# A minibinder interface on a STAS domain-containing protein

A glutamine stands among the largely nonpolar side chains of a helical face on the target, a STAS domain-containing protein, and hydrogen-bonds to the backbone of the starting minibinder. All structures and binding outcomes here are computed predictions, not measurements.

Target sequence: MFRLPNELTISQVENLQAELLKQLQQGSDLCLDMSDVTRADTACIQLLCALQKALQLGDHSITWEGSSEALINACQSLGVANYLALNGN

Starting binder sequence: MVKFYLAIKTKNGYIPIGEPIAEYEIDKNFFLPVFDEILKLHKEGYAIIYDPKENVYYAVKEEPN

Backbone model:
């Protein structure tokens, strides 16, 4: 499991890039904890979409722990909530 | 292939302008070049919208000066 930072900004995602690549190479589902996220830039959400696509090529996907209105609302606004499995229900 | 297009936002969605500005092969390593392209376009002032149905990224210029 990997916990996302309070603010999902481009600088934060750049710092996470090597770790995310390592997780992709493990060939398993990637569990992300969104509990701490209070702000998400739209560019960071698009990077999550690229991550989800890369996982799907290996027959895996992102799985979510916790909840964040900021992240879910941002994904819904961009029309990618379903793609990222953030519908909630 | 995942493709990047310059696009115009309309009330019905995004309309690509011309040919793709970038294309990447879809393999287990494609995350890095796609990540870099998104960062590059963001730094150039584009809003980036992903369409998972078409597997396409649209780069839409925020309102220019």
């Amino acid at each position: 499991m990997f916990r996302l930072p309070n603010e999902l900004t481009i600088s934060q995602v750049e710092n996470l890039q090597a770790e995310l690549l390592k997780q992709l190479q493990q060939g398993s589902d990637l569990c992300l904890d969104m509990s701490d996220v209070t702000r998400a830039d739209t560019a960071c959400i698009q990077l999550l979409c690229a991550l989800q696509k890369a996982l799907q090529l290996g027959d895996h996907s992102i799985t979510w722990e916790g909840s964040s209105e900021a992240l879910i609302n941002a994904c819904q606004s961009l029309g990618v909530a379903n793609y990222l499995a953030l519908n909630g229900n | 292939m995942v493709k990047f297009y310059l696009a115009i936002k309309t009330k019905n969605g995004y309309i690509p302008i011309g040919e793709p500005i970038a294309e990447y092969e879809i393999d287990k390593n494609f995350f890095l070049p796609v990540f870099d392209e998104i960062l590059k376009l963001h730094k150039e002032g584009y809003a980036i919208i992903y369409d998972p149905k078409e597997n396409v990224y649209y780069a839409v210029k925020e309102e220019p000066n």

That glutamine, target Q46, meets the binder's strand 4, while the binder's helix 1 lies across the neighboring surface. Mutations always refer to the binder.

## Strand 4 and the middle of helix 1

Design 1 combines V34I in helix 1 with Y50T in strand 4. V34 only grazes target A50, while Y50 rests against target C49 and Y83 and bonds to Q46 through its backbone. The pair appears inconsequential for predicted binding and is not kept. I34 packs against target A50, and T50 against Q46 without the backbone bond. Binder P52 and N55 gain hydrogen bonds to target K53, so gains may offset losses.

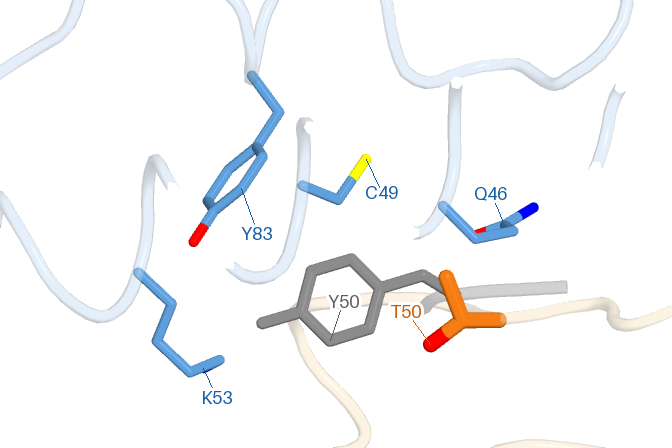
Y50T, with the old side chain in gray, the new one in orange, and target Q46, C49, K53 and Y83 in blue. Each close-up shows one of several predicted models, with close polar atoms joined by dashes; the text follows the consensus of the predictions, so the two can differ.

Design 2 carries P52E, at a loop proline that leans on target Y83. Compared with the starting design, it produces looser predicted binding. The variant cannot be placed reliably, but a flexible, charged glutamate plausibly suits the aromatic neighbor less than a rigid proline does.

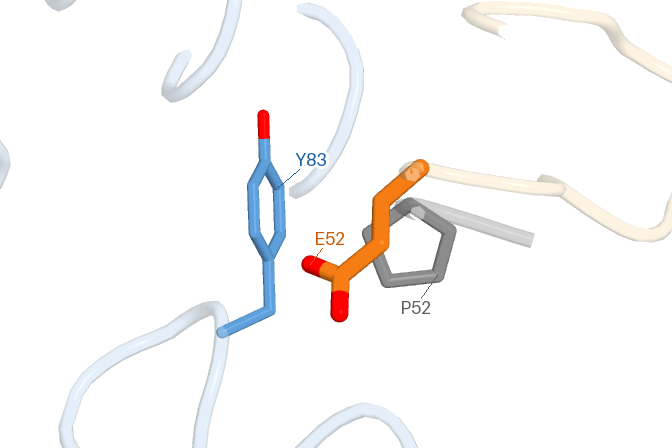
P52E beside target Y83.

Design 3 makes I38F in helix 1, where the isoleucine contacts target L47. The predicted binding verdict: worsened. With no dependable model of the complex, one can only infer that the ring is too bulky for this spot.

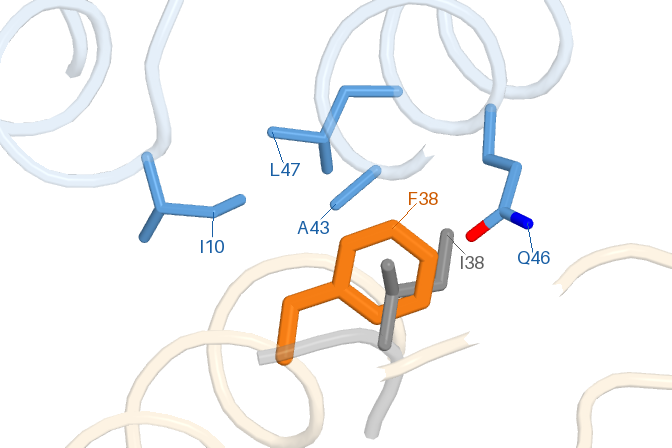
I38F with target I10, A43, Q46 and L47.

Design 4 introduces F35S, replacing a helix 1 ring that covers target V13, Q17 and L47. Predicted binding comes out far weaker than for the starting design. The bound arrangement is uncertain, though serine may offer too little nonpolar surface to target L47.

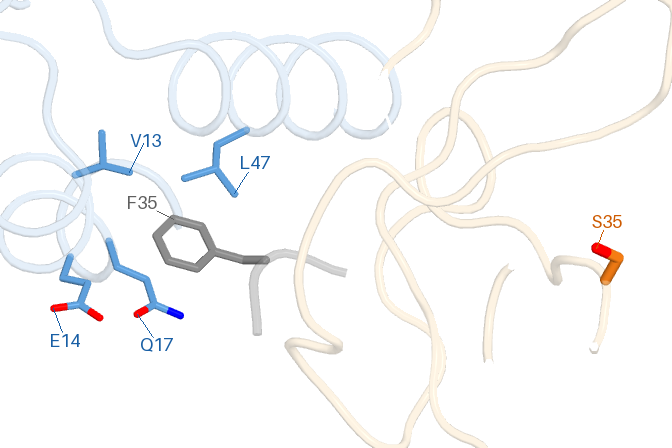
F35S overlaid on the earlier design's pose, with target V13, E14, Q17 and L47.

Design 5 uses Y50N to replace the tyrosine lying against target C49 and Y83. This is expected to make the binder inferior to the starting design, and no trustworthy pose emerges. Threonine is tolerated here alongside V34I, so the trouble may be asparagine's polarity and poor fit to a strand as much as the missing ring.

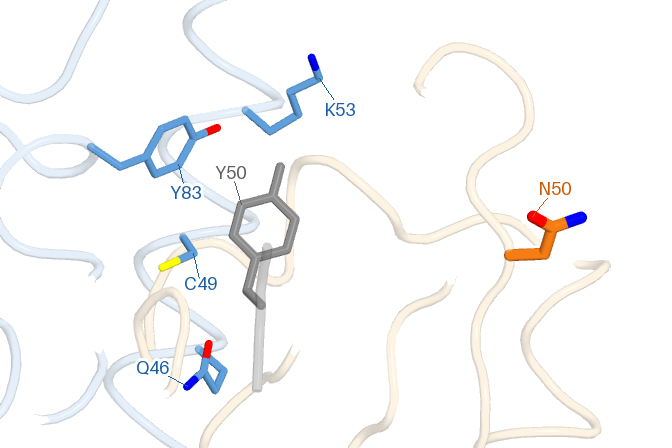
Y50N overlaid on the earlier design's pose, with target Q46, C49, K53 and Y83.

## The loop and helix near target K53

Design 6 places I26E in the loop before helix 1, where the isoleucine touches target K53 and L57. The binder bearing it is predicted to outperform the starting design and becomes the best design so far. E26 forms a salt bridge with target K53 and still contacts L57. Glutamate likely suits this mixed patch because its carboxylate pairs with the lysine while its methylenes meet the leucine.

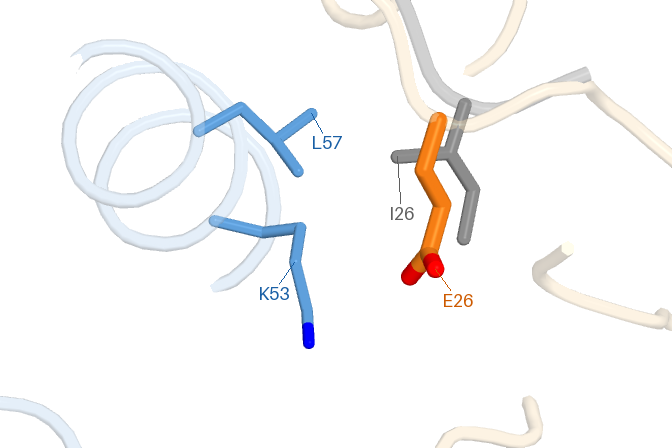
I26E with target K53 and L57.

Design 7 adds F30Y and L39I in helix 1. F30 lies over target K53, A54 and L57, and L39 meets target I10 and E14. The pair appears beneficial to predicted binding, and both are carried forward. Each keeps its earlier partners, with Y30 also reaching target A50 and I39 reaching L47. Broader packing may explain the gain, but neither mutation can be credited alone.

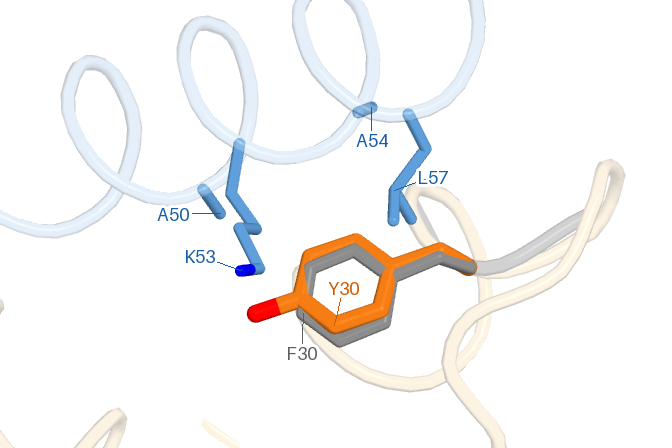
F30Y with target A50, K53, A54 and L57.

## The helix opposite target Q17

Design 8 brings together F35T, D36R and I48A. F35 contacts target V13, E14, Q17 and L47, and D36 hydrogen-bonds to Q17. On strand 4, I48 packs against target Q46 and bonds to it through the backbone. Compared with the best design so far, the trio produces far tighter predicted binding, and all three are kept.

T35 now supplies the hydrogen bond to target Q17 while touching L47, and R36 and A48 only skim the target. Threonine's hydroxyl and methyl may match this boundary between polar and nonpolar surface, although the mutations' separate effects are unresolved.

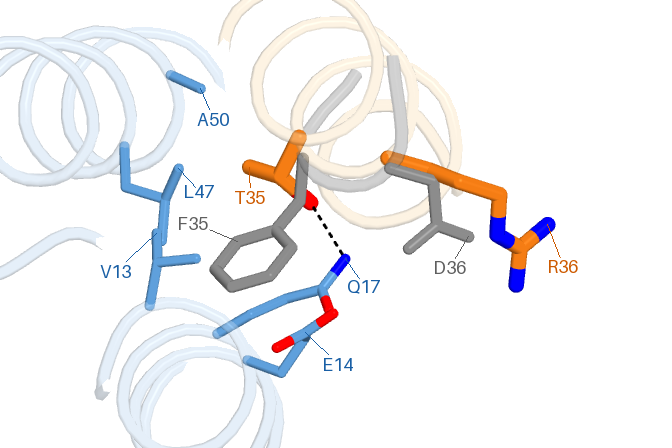
F35T and D36R with target V13, E14, Q17, L47 and A50.

Design 9 makes T35Y, exchanging the threonine that engages target Q17 and L47. The predicted binding verdict: sharply worsened. Y35 reaches target V13 but loses the Q17 hydrogen bond, and binder F31 loses contact with target L20, L21 and A54. A large ring here probably disturbs how the helix sits, which supports a role for T35 in the previous gain.

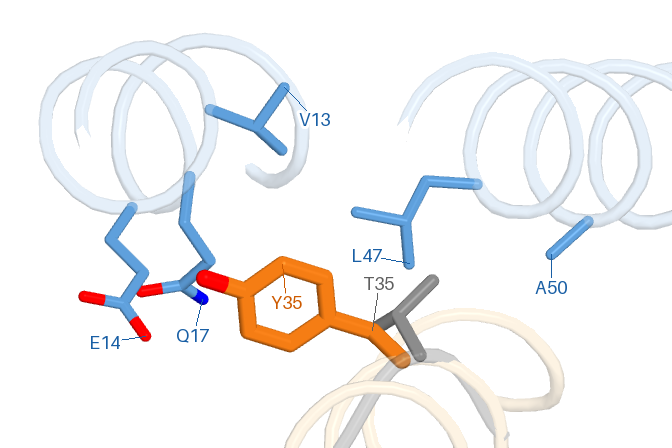
T35Y with target V13, E14, Q17, L47 and A50.

## The loop and the start of helix 1

Design 10 applies E26D to the glutamate that pairs with target K53 and touches L57. Predicted binding comes out about equal to the best design so far, and E26 stays. D26 retains the salt bridge and the leucine contact, suggesting that charge matters more than length.

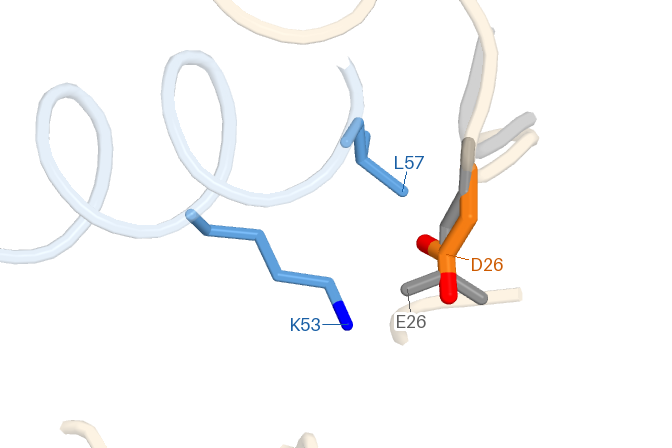
E26D with target K53 and L57.

Design 11 carries F31A. The phenylalanine nestles among target Q17, L20, L21, L24, A50, L51 and A54. The mutation is expected to make the binder inferior to the best design so far. A31 merely brushes target L21, L24 and A54, probably leaving this leucine-rich pocket underfilled.

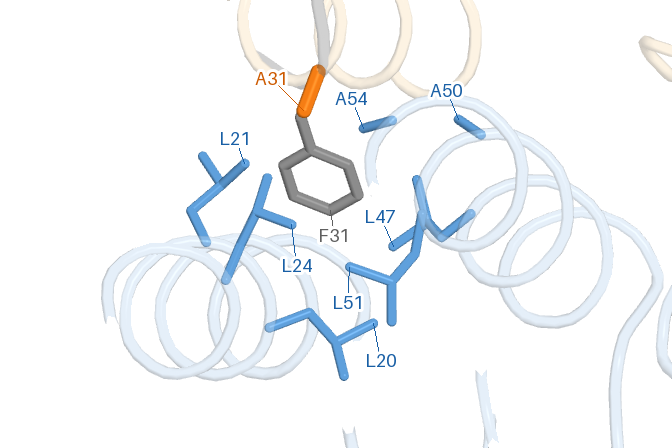
F31A with target L20, L21, L24, L47, A50, L51 and A54.

## The far end of helix 1 and the strands

Design 12 pairs I21V with I39F. Binder I21, on strand 3, has no lasting contact with the target, whereas I39 sits against target V13, E14 and Q17. The binder bearing both is predicted to underperform the best design so far. V21 remains out of steady contact and F39 keeps the same partners, but binder I38 loses target L47 and binder H42 loses target A43. The ring may prop the helix away, though an effect of V21 on the fold cannot be excluded.

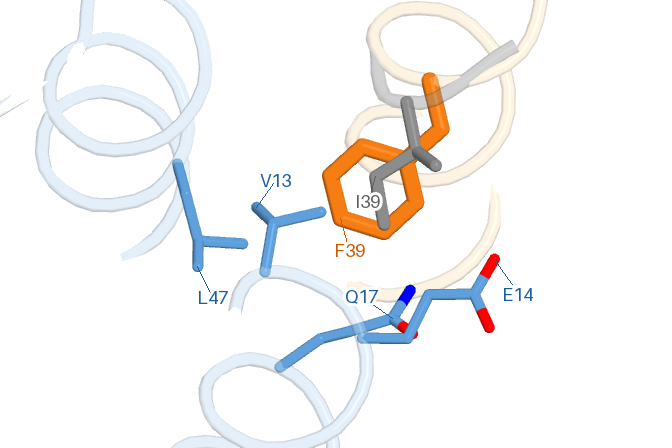
I39F with target V13, E14, Q17 and L47.

Design 13 makes I49S on strand 4, where the isoleucine has only glancing contact with target T42, Q46 and L78. The mutation appears detrimental to predicted binding. S49 grazes target Q46, and binder Y50 loses its backbone bond to that glutamine, although binder H42 gains a bond to it. A β-branched residue may help hold the strand in position.

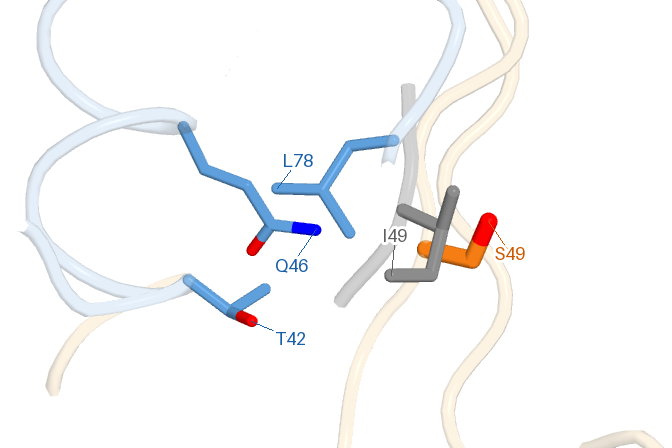
I49S with target T42, Q46 and L78.

## The length of helix 1 and its neighbors

Design 14 combines R36H, I38R and I39L. R36 skims target Q17, I38 contacts target Q46 and L47, and I39 meets target V13, E14 and Q17. Compared with the best design so far, the set produces far looser predicted binding. No reliable pose is available. A charged arginine beside target L47 is a plausible cause, but it is not tested alone.

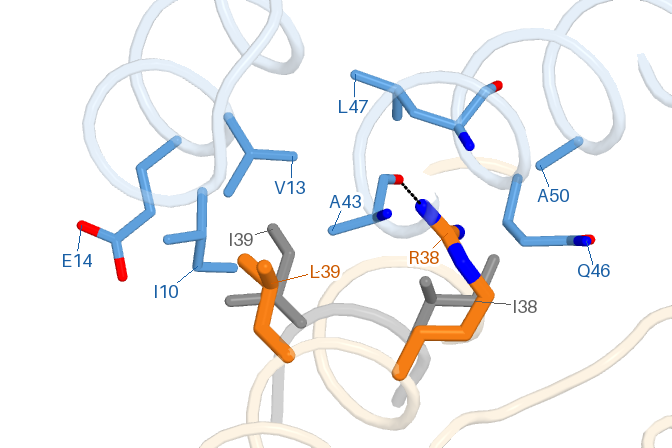
I38R and I39L with target I10, V13, E14, A43, Q46, L47 and A50.

Design 15 carries D27N, F31I and H42D. Loop residue D27 lightly touches target L57, F31 fills the leucine-rich pocket, and H42 rests on target I10 and A43. The predicted binding verdict: greatly worsened. N27 stays peripheral, I31 remains in the pocket but trades target A54 for L47, and D42 loses target A43. Binder Y30 also slips off target A54 and L57. Both the altered pocket fit and a carboxylate against nonpolar surface could contribute.

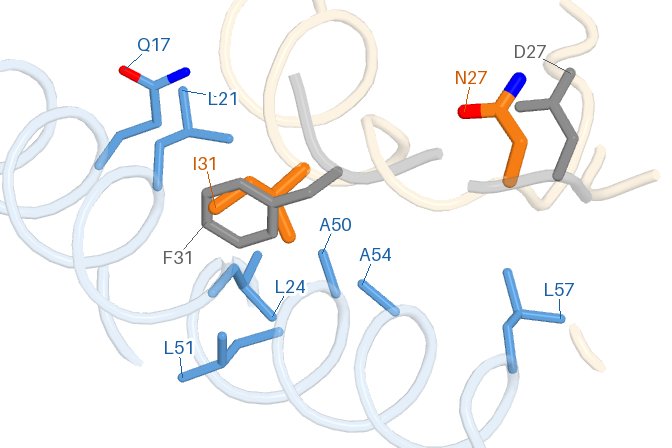
F31I and D27N with target Q17, L21, L24, A50, L51, A54 and L57.

Design 16 introduces I39S at the isoleucine covering target V13, E14 and Q17. Predicted binding comes out far weaker than for the best design so far. S39 scarcely reaches target V13, and binder I38 loses target L47. This turn of the helix seems to need aliphatic bulk to stay seated.

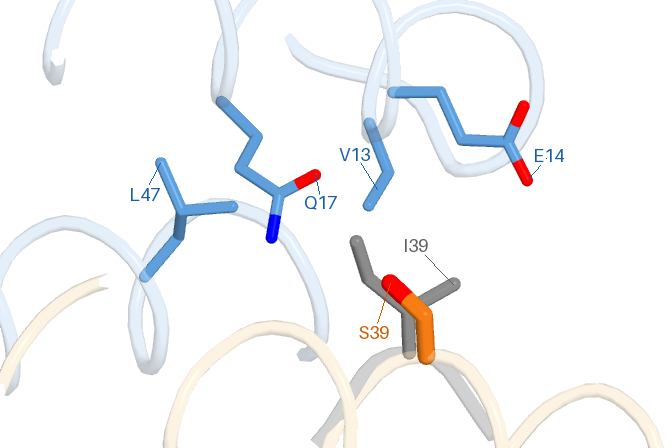
I39S with target V13, E14, Q17 and L47.

Design 17 joins T35S, H42Y and Y50V. T35 engages target Q17 and L47, H42 touches target I10 and A43, and Y50 meets target Q46, C49 and Y83. Together they are expected to make the binder inferior to the best design so far. S35 and Y42 preserve their positions' contacts, while V50 keeps the backbone bond and target C49 but loses Y83. Binder F31 also loses target A54. Thinner packing may be responsible, but the contacts do not single out one mutation.

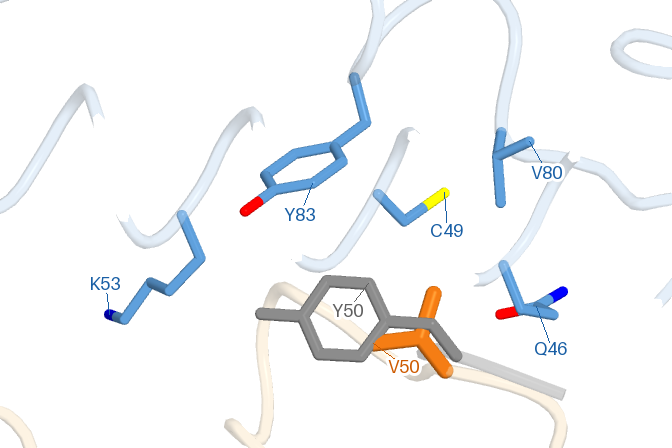
Y50V with target Q46, C49, K53, V80 and Y83.

## The whole interface

The best overall is design 8, predicted to bind far better than the starting design. It carries I26E, F30Y, F35T, D36R, L39I and I48A.

Final binder sequence: MVKFYLAIKTKNGYIPIGEPIAEYEEDKNYFLPVTREIIKLHKEGYAAIYDPKENVYYAVKEEPN

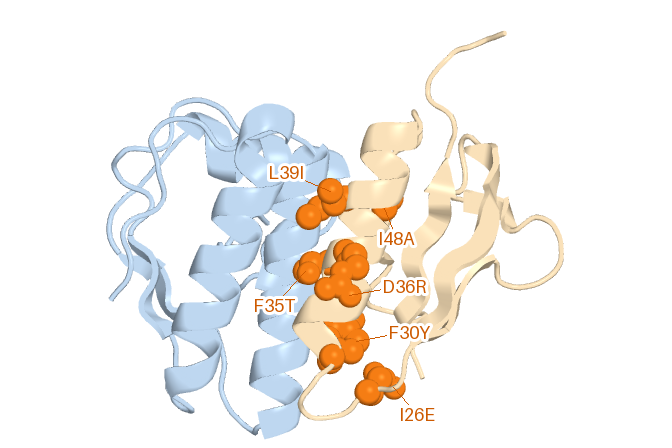
The final complex, with the target in pale blue, the binder in pale orange, and side chains that differ from the start as orange spheres.

The predictions favor a mostly nonpolar face on helix 1 with closely fitted side chains: F31 in the target's leucine-rich pocket, I38 against target L47, and a medium aliphatic residue such as I39 beside target V13. Binder Y30 and H42 cover the ends of this face, while Y50 and P52 rest on target Y83.

They also favor polar groups that have a partner. An acidic residue at binder position 26 pairs with target K53, and a compact threonine at 35 bonds to target Q17. The backbone of binder Y50, apparently supported by I49, bonds to target Q46. Binder K43 forms a modelled salt bridge with target E14, though no mutation tests it.

The predictions disfavor alanine at binder position 31, serine at 39 or 49, asparagine at 50 and glutamate at 52. Extra bulk is no safer: tyrosine fares poorly at 35, as does serine, and designs with phenylalanine or arginine at 38, or phenylalanine at 39, all have weaker predicted binding.